Q: A single tyrosine is the only aromatic residue at this site on the Pseudomonas polyhydroxyalkanoic acid system protein, which a nanobody is meant to bind.

The target sequence is: MARITVERAHTLGKAGARAKAEKLASKLKERYGLEPSWSGDTLNLKRSGVKGTVLVAEDSLRIEVELGLLMSAMSGTLKSEIEKALDKTLA

The starting nanobody is: QVQLQESGGGLVQAGGSLRLSCAASGNTDSFRDVGWYRQAPGKEREFVAAIFQNGFTLYADSVKGRFTISRDNAKNTVYLQMNSLKPEDTAVYYCASLFEDYWGQGTQVTVSS

Here is the predicted structure of the unmutated complex.
């Protein structure tokens, strides 16, 4: 099983970063079917067979996605796509 | 439970083309997010291409621009069009239901130089 970790710094503060995390989560829901839900500063992204989180901090966003066996074989490709989506969202 | 059957493999000269099919039967509700994987002898299985329920596609860098994944929902079938084939594309190709960790029996593709 693979775990994707992507982290980026920002200067938005928590409120601004939460708005960006919601925009990212909407994109991931559209593409991959992940359902978002908040728990404190963590935005959970869930579907059968996948667990993901977006941790919102004052100066960073950290995405972690835990993949099942088949999805683990595409982890490099998927990580690259998530990095692109996060960079676009924070731009 | 979904049942997956790959077909369309065979022997082809380098530079040629093949189209693989993955037909689903049984519980086709599990055939929403589909991938193609391949495994050459003595190597690990590797990701090739995926198509998700909403039509979004992903490709491994090694096949991007040469392979195209597509879906015909009316036939419950996913296709992999493979163009400009190279000897290094030789492998058993598997289709898979991505989030259910389930795949078919595989179809052999052999690309001769």
């Amino acid at each position: 099983m693979a775990r994707i970790t992507v982290e980026r710094a920002h200067t938005l503060g928590k409120a601004g970063a939460r708005a960006k995390a919601e925009k990212l989560a909407s994109k991931l829901k559209e593409r991959y079917g992940l359902e978002p839900s908040w728990s404190g500063d963590t935005l959970n992204l869930k579907r059968s067979g996948v667990k993901g989180t977006v941790l919102v901090a004052e100066d960073s966003l950290r995405i972690e996605v835990e993949l099942g066996l088949l999805m683990s074989a595409m982890s490099g490709t998927l990580k690259s796509e998530i990095e692109k989506a996060l960079d676009k969202t924070l731009a | 439970q979904v049942q997956l059957q790959e077909s369309g493999g065979g022997l082809v000269q380098a530079g040629g083309s093949l189209r693989l099919s993955c037909a689903a039967s049984g519980n086709t509700d599990s055939f929403r997010d589909v991938g193609w994987y391949r495994q050459a002898p003595g190597k690990e299985r590797e990701f090739v291409a995926a198509i998700f329920q909403n039509g979004f596609t992903l490709y491994a860098d090694s096949v991007k621009g040469r392979f195209t994944i597509s879906r015909d929902n009316a036939k419950n079938t996913v296709y992999l069009q493979m163009n400009s084939l190279k000897p290094e594309d030789t492998a058993v190709y598997y289709c898979a239901s991505l989030f259910e960790d389930y795949w078919g029996q595989g179809t052999q593709v052999t690309v001769s130089s």

What surrounds that tyrosine?

A: Numbering runs sequentially along each chain, without an antibody scheme. The target's Tyr32 follows Glu30 and Arg31 in a helix. Its Leu70, Met71, Ala73 and Met74 form a hydrophobic helical patch, followed by Thr77 and Glu81, while Arg47 and Val50 sit on strands joined by a short loop. All structures and outcomes here come from computation, not measurement.

Q: The first step makes N54D and F56Y in CDR2 and F99E in CDR3. Asn54 hydrogen-bonds to the target's Glu30 backbone, Phe56 lies against its Arg31 and Tyr32, and Phe99 against its Arg47, Val50 and Met71. How does predicted affinity change?

A: It falls sharply, and no reliable complex emerges. New negative charges near Glu30 and in a partly hydrophobic spot are plausible causes.

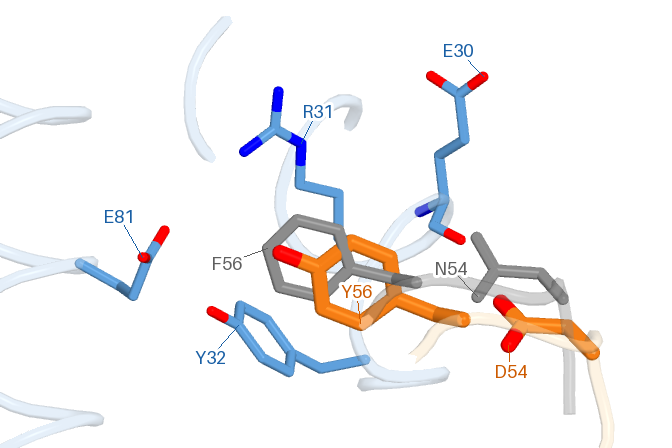
F56Y and N54D beside the target's Glu30, Arg31, Tyr32 and Glu81, with old side chains gray, new ones orange and target residues blue. Only one of the repeated predictions is pictured each time, with dashes for its possible hydrogen bonds; the text counts only contacts that most of the models share.

Q: Take F56H, L58N and S97V. Phe56 covers the target's Arg31 and Tyr32, Leu58 in CDR2 meets its Glu81, and Ser97 in CDR3 grazes its Leu70. Positive, negative or null for predicted affinity?

A: Negative, most likely. His56 keeps the same partners and Val97 stays peripheral, but Asn58 shifts to the target's Met74 and Thr77, and the binder's Leu98 loses Met74. More polar side chains may cover this surface less well.

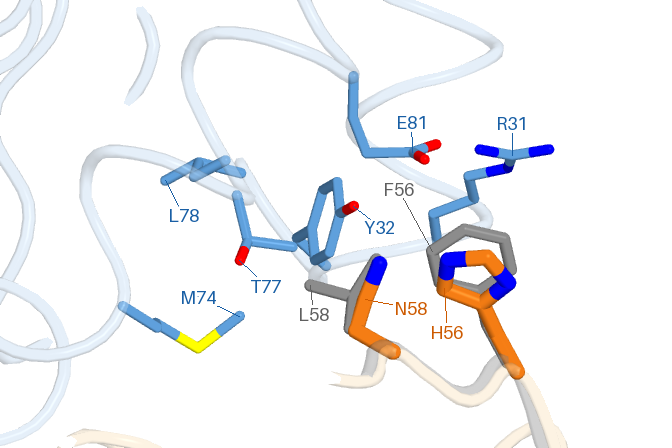
L58N and F56H with the target's Arg31, Tyr32, Met74, Thr77 and Glu81.

Q: N54K replaces the asparagine that bonds to the target's Glu30 backbone and rests on its Arg31. What consequence is expected for binding?

A: Predicted binding becomes stronger, and this design becomes the running best. Lys54 only brushes Glu30, so the contacts don't explain the gain, though a positive charge near that glutamate might help.

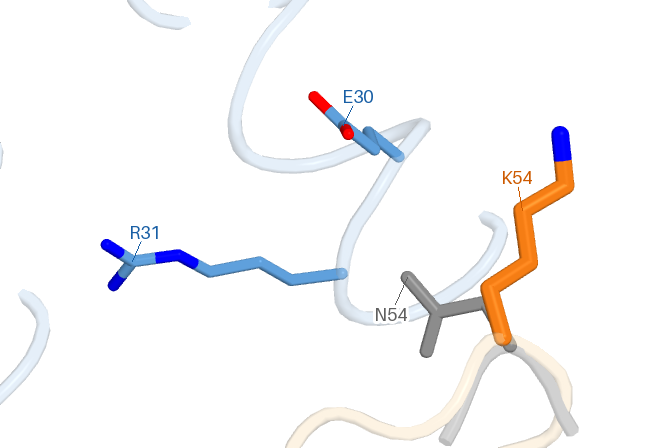
N54K with the target's Glu30 and Arg31.

Q: Consider D33W, L58P and F99M. Asp33 in CDR1 forms a salt bridge with the target's Arg47, Leu58 touches its Thr77 and Glu81, and Phe99 its Arg47, Val50 and Met71. What happens to predicted affinity?

A: It drops steeply. Trp33 spreads over the target's Tyr32, Leu34, Arg47, Val50 and Met71, Met99 moves toward its Ser48, and Pro58 keeps only Thr77. The bulky tryptophan may displace its neighbours, and proline may distort the binder's strand.

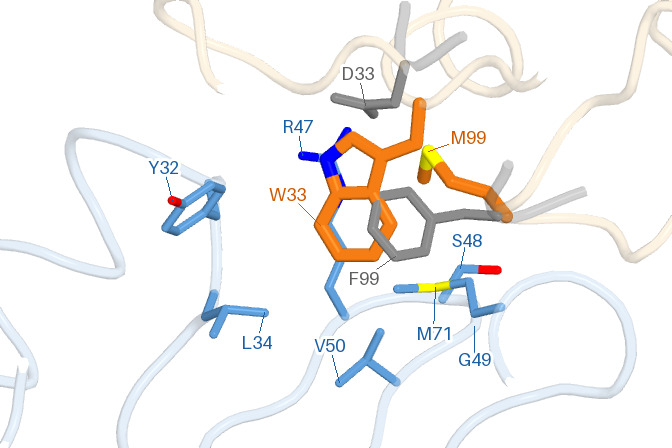
F99M and D33W with the target's Tyr32, Leu34, Arg47, Ser48, Val50 and Met71.

Q: How do F31L, K54S and F99Y rate? The binder's Phe31 in CDR1 has no lasting contact, Lys54 skims the target's Glu30, and Phe99 lies on its Arg47, Val50 and Met71.

A: Positive for predicted affinity, most likely, and all three carry forward. Ser54 rests on the target's Arg31 and hydrogen-bonds to its backbone, Tyr99 trades the old packing for a backbone bond to Ser48, and Leu31 stays clear. The new bonds may outweigh some lost contact with the target's Leu70, but no replacement can be credited individually.

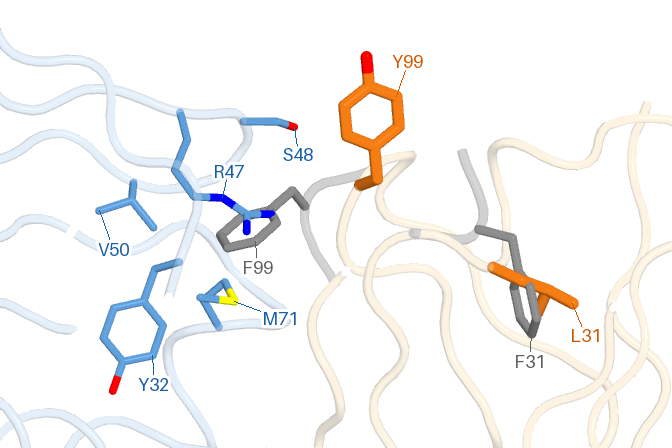
F99Y and F31L with the target's Tyr32, Arg47, Ser48, Val50 and Met71.

Q: Asp101 in CDR3 leans on the target's Leu70. What does D101G do to binding?

A: Predicted binding is essentially unchanged, so the running best stands. Gly101 hardly reaches Leu70, suggesting that the aspartate contributes little beside this hydrophobic residue.

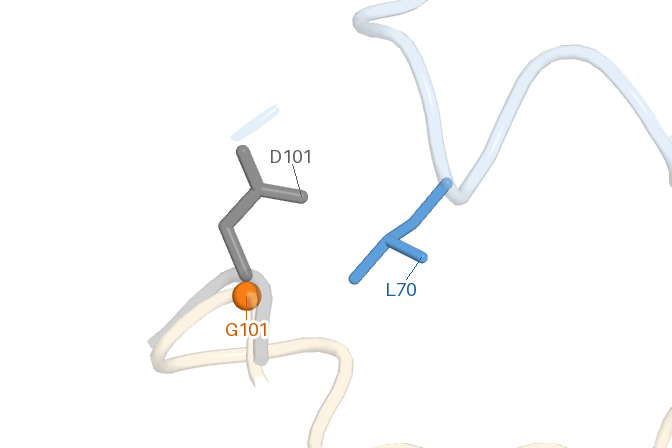
D101G with the target's Leu70.

Q: Describe the predicted effect of F52W, S97G and Y99K. Phe52 in CDR2 sits against the target's Tyr32, Ser97 grazes its Leu70, and Tyr99 makes the backbone bond to its Ser48.

A: Predicted affinity falls. Trp52 adds the target's Met74 and Gly97 remains marginal, while Lys99 lies close to its Arg47. Repulsion between those positive charges is a likely contributor.

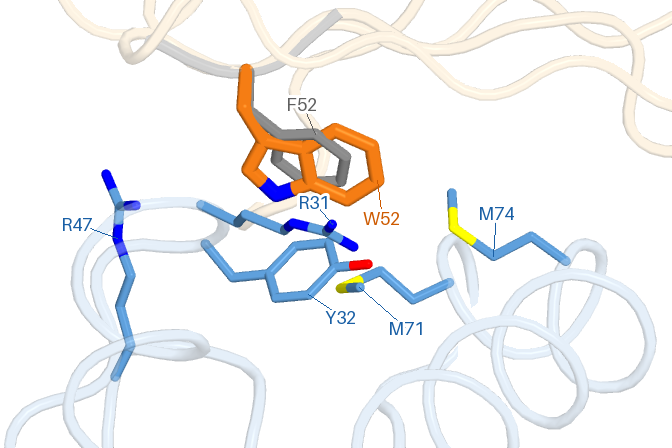
F52W with the target's Arg31, Tyr32, Arg47, Met71 and Met74.

Q: Rate D33V, F56W and L98E. Asp33 pairs with the target's Arg47, Phe56 covers its Arg31 and Tyr32, and Leu98 in CDR3 nestles against its Met71 and Met74.

A: Strongly negative in the prediction, with no dependable binding arrangement. Burying a glutamate against two methionines is probably costly, though the other replacements may share the blame.

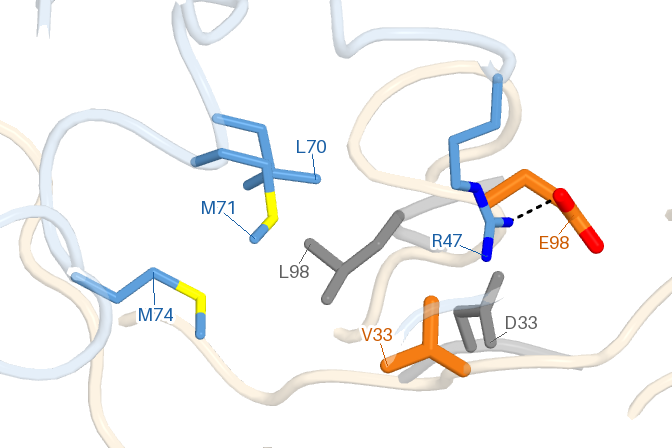
L98E and D33V with the target's Arg47, Leu70, Met71 and Met74.

Q: F52L, F56I and L58D all fall in CDR2. The two phenylalanines flank the target's Tyr32, and Leu58 meets its Thr77 and Glu81. What follows for binding?

A: Predicted binding becomes much weaker, and the nanobody cannot be placed with confidence. Losing both rings probably uncovers Tyr32, and Asp58 could repel Glu81.

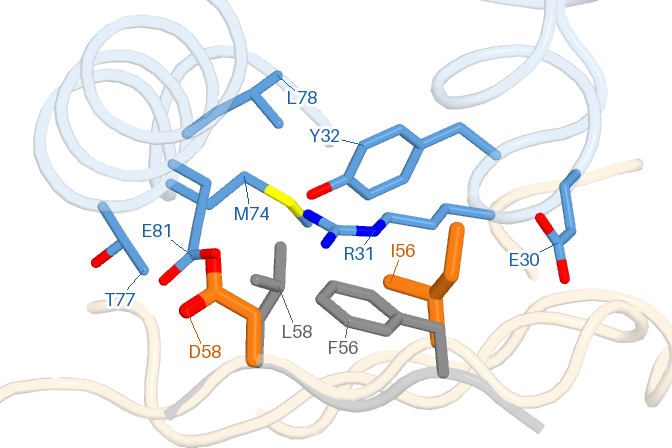
L58D and F56I laid onto the earlier design's pose, with the target's Arg31, Tyr32, Thr77 and Glu81.

Q: With S54K, Y99F and D101Y, how does predicted affinity move? Ser54 bonds to the target's Arg31 backbone, Tyr99 to its Ser48, and Asp101 touches its Leu70.

A: It falls, even though Lys54 forms a salt bridge with the target's Glu30. Phe99 keeps the Ser48 bond and adds Arg47 and Met71, and Tyr101 stays on Leu70. The lost serine bond may matter, as may the binder's Lys64 nearing the target's Lys84.

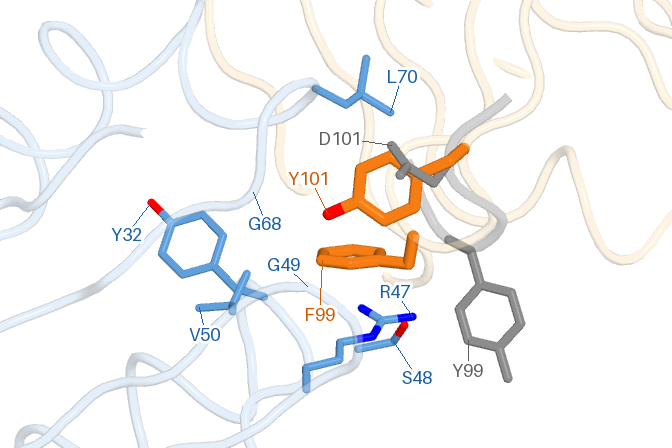
Y99F and D101Y with the target's Tyr32, Arg47, Ser48 and Leu70.

Q: In CDR1, Asp29 has no steady partner and Asp33 pairs with the target's Arg47, while Asp101 in CDR3 touches its Leu70. Are D29A, D33N and D101F positive, negative or null?

A: Positive for predicted affinity, most likely, and all three join the running best. Phe101 spans the target's Ser48, Gly49 and Leu70. Tyr99 exchanges its Ser48 bond for one to the target's Tyr32 backbone and packs against its Arg47. Ala29 stays away and Asn33 gives up the salt bridge, so the new ring and the resettled tyrosine plausibly account for the gain.

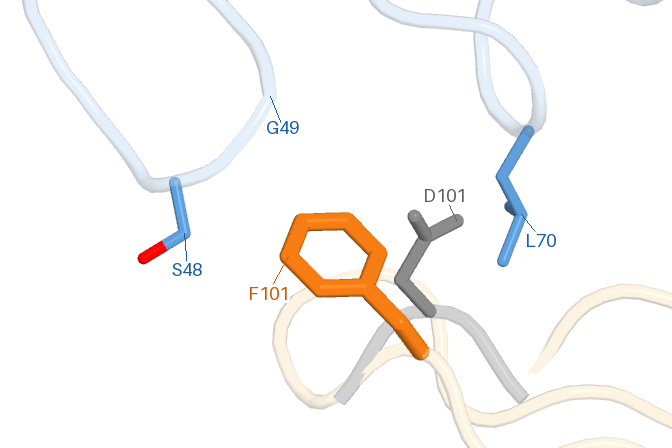
D101F with the target's Ser48, Gly49 and Leu70.

Q: Phe56 lies across the target's Arg31 and Tyr32. What consequence does F56P have?

A: Predicted binding becomes far weaker. Pro56 loses Tyr32, and the binder's Ser54 no longer packs against Arg31. This lone replacement suggests the ring matters, although proline could also bend the backbone.

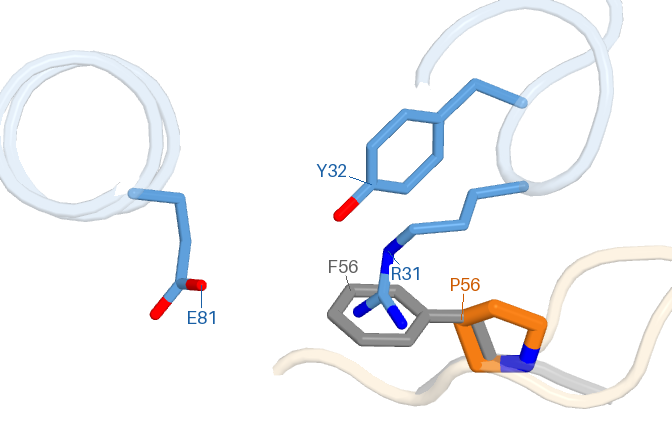
F56P with the target's Arg31, Tyr32 and Glu81.

Q: Describe the change from A50L, F56Y and Y99I. Ala50 in CDR2 just reaches the target's Met74, Phe56 covers its Arg31 and Tyr32, and Tyr99 bonds to its Tyr32 backbone while touching Arg47 and Ser48.

A: Predicted affinity plunges, leaving no trustworthy pose. Isoleucine cannot make the tyrosine's side-chain bond, and Leu50 may crowd Met74.

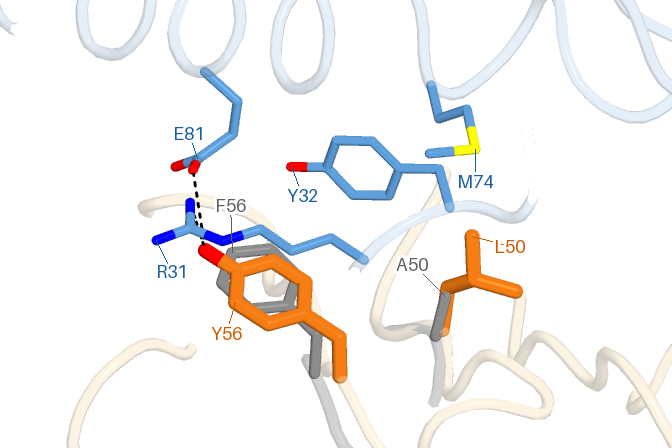
F56Y and A50L with the target's Arg31, Tyr32, Met74 and Glu81.

Q: Rate F52H, L58I and Y99P. Phe52 and Tyr99 both engage the target's Tyr32, and Leu58 rests on its Thr77 and Glu81.

A: Strongly negative in the prediction, and the binding mode is uncertain. Proline removes the ring and hydroxyl at 99 and may reshape CDR3, while histidine offers Tyr32 a more polar partner.

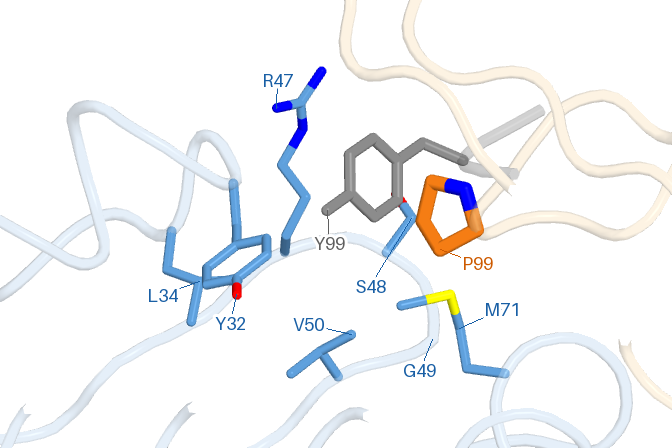
Y99P laid onto the earlier design's pose, with the target's Tyr32, Arg47, Ser48 and Met71.

Q: What do Y59R, Y99F and F101D mean for binding? Tyr59 in CDR2 skims the target's Thr77, Tyr99 bonds to its Tyr32 backbone, and Phe101 spans its Ser48, Gly49 and Leu70.

A: Predicted binding becomes much weaker. Arg59 stays peripheral, Phe99 returns to the target's Arg47, Val50 and Met71, and Asp101 scarcely meets Leu70. Losing both the hydroxyl bond and the ring at 101 is the likely cause.

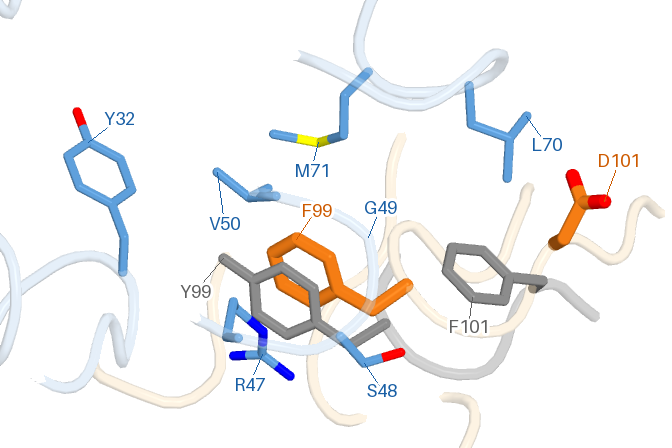
Y99F and F101D with the target's Tyr32, Arg47, Ser48, Gly49, Val50, Leu70 and Met71.

Q: Phe52 packs against the target's Tyr32. How does F52M change predicted affinity?

A: It falls. Met52 still touches Tyr32, but a flexible chain probably fits that ring less well than another ring does.

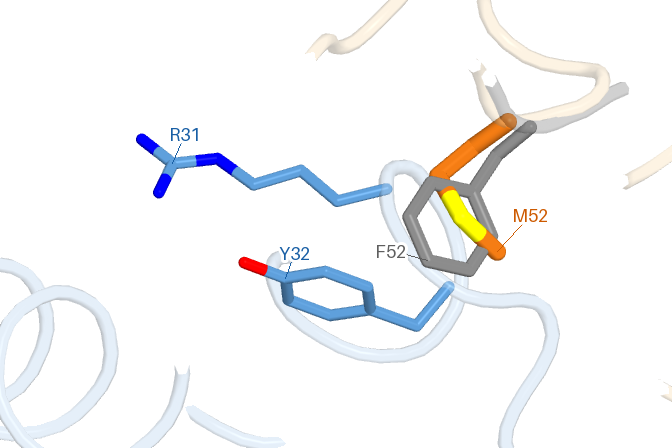
F52M with the target's Arg31 and Tyr32.

Q: Rate L98I, Y99K and F101N. Leu98 contacts the target's Leu70, Met71 and Met74, Tyr99 its Tyr32, Arg47 and Ser48, and Phe101 its Ser48, Gly49 and Leu70.

A: Strongly negative for predicted affinity, most likely. Ile98 keeps only Met71, Asn101 only Leu70, and Lys99 merely brushes Ser48. CDR3 seems to lose much of its grip.

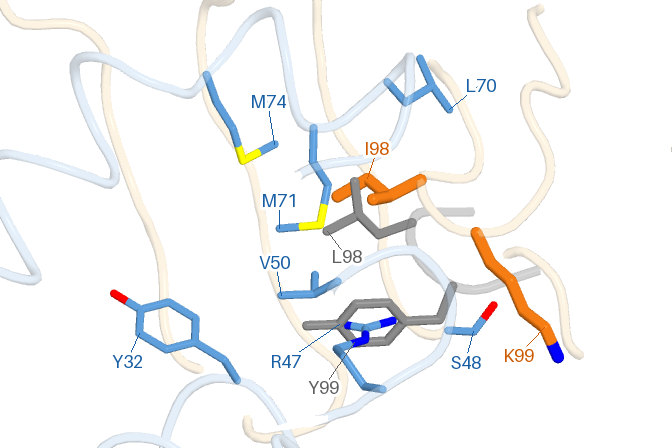
Y99K and L98I with the target's Tyr32, Arg47, Ser48, Leu70, Met71 and Met74.

Q: What consequence do F56Y, A96L and F101Y have? Phe56 covers the target's Arg31 and Tyr32, Ala96 in CDR3 grazes its Leu70, and Phe101 spans its Ser48, Gly49 and Leu70.

A: Predicted binding becomes far weaker, although Tyr56 adds hydrogen bonds to the target's Arg31 and Glu81. Leu96 presses on Leu70 and may crowd the patch, since the binder's Tyr37 loses its packing there and Leu98 loses Met74. Tyr101 also lets go of Ser48.

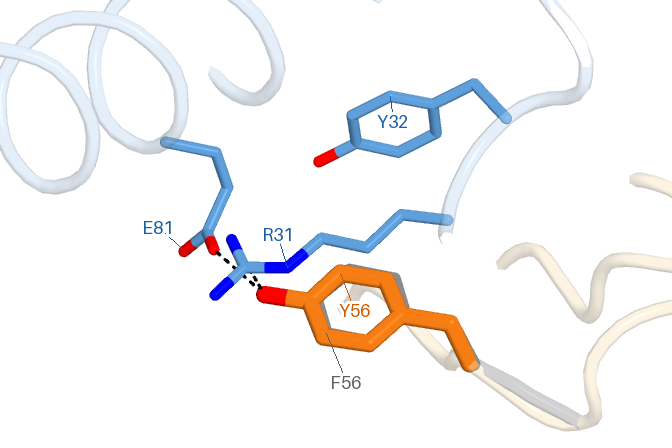
F56Y with the target's Arg31, Tyr32 and Glu81.

Q: Which design is best overall?

A: The one from step eleven, carrying D29A, F31L, D33N, N54S, F99Y and D101F relative to the start. Its predicted binding is far stronger, and its interface is modelled with confidence.

Its sequence is: QVQLQESGGGLVQAGGSLRLSCAASGNTASLRNVGWYRQAPGKEREFVAAIFQSGFTLYADSVKGRFTISRDNAKNTVYLQMNSLKPEDTAVYYCASLYEFYWGQGTQVTVSS

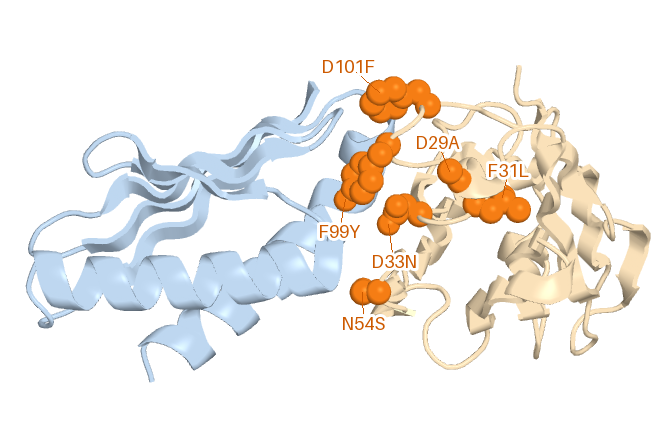
The whole final complex, with the target pale blue, the binder pale orange and side chains that differ from the start as orange spheres.

Q: What does this target want from a binder?

A: The predictions favor hydrophobic cover for the target's helix from Leu70 to Thr77, supplied by the binder's Leu98 and Phe101 and its framework Tyr37, Phe47 and Trp103, with Leu58 reaching toward the target's Glu81. Around the target's Arg31 and Tyr32, they favor phenylalanines at 52 and 56, plus backbone hydrogen bonds from a small serine at 54 and a tyrosine at 99. The salt bridge to the target's Arg47 appears dispensable.

They disfavor losing the ring at 52 or 56. With less certainty, because those replacements come in groups, they also disfavor charge at 98 or 99, polar residues or proline at 58, and extra bulk at 33, 50 or 96.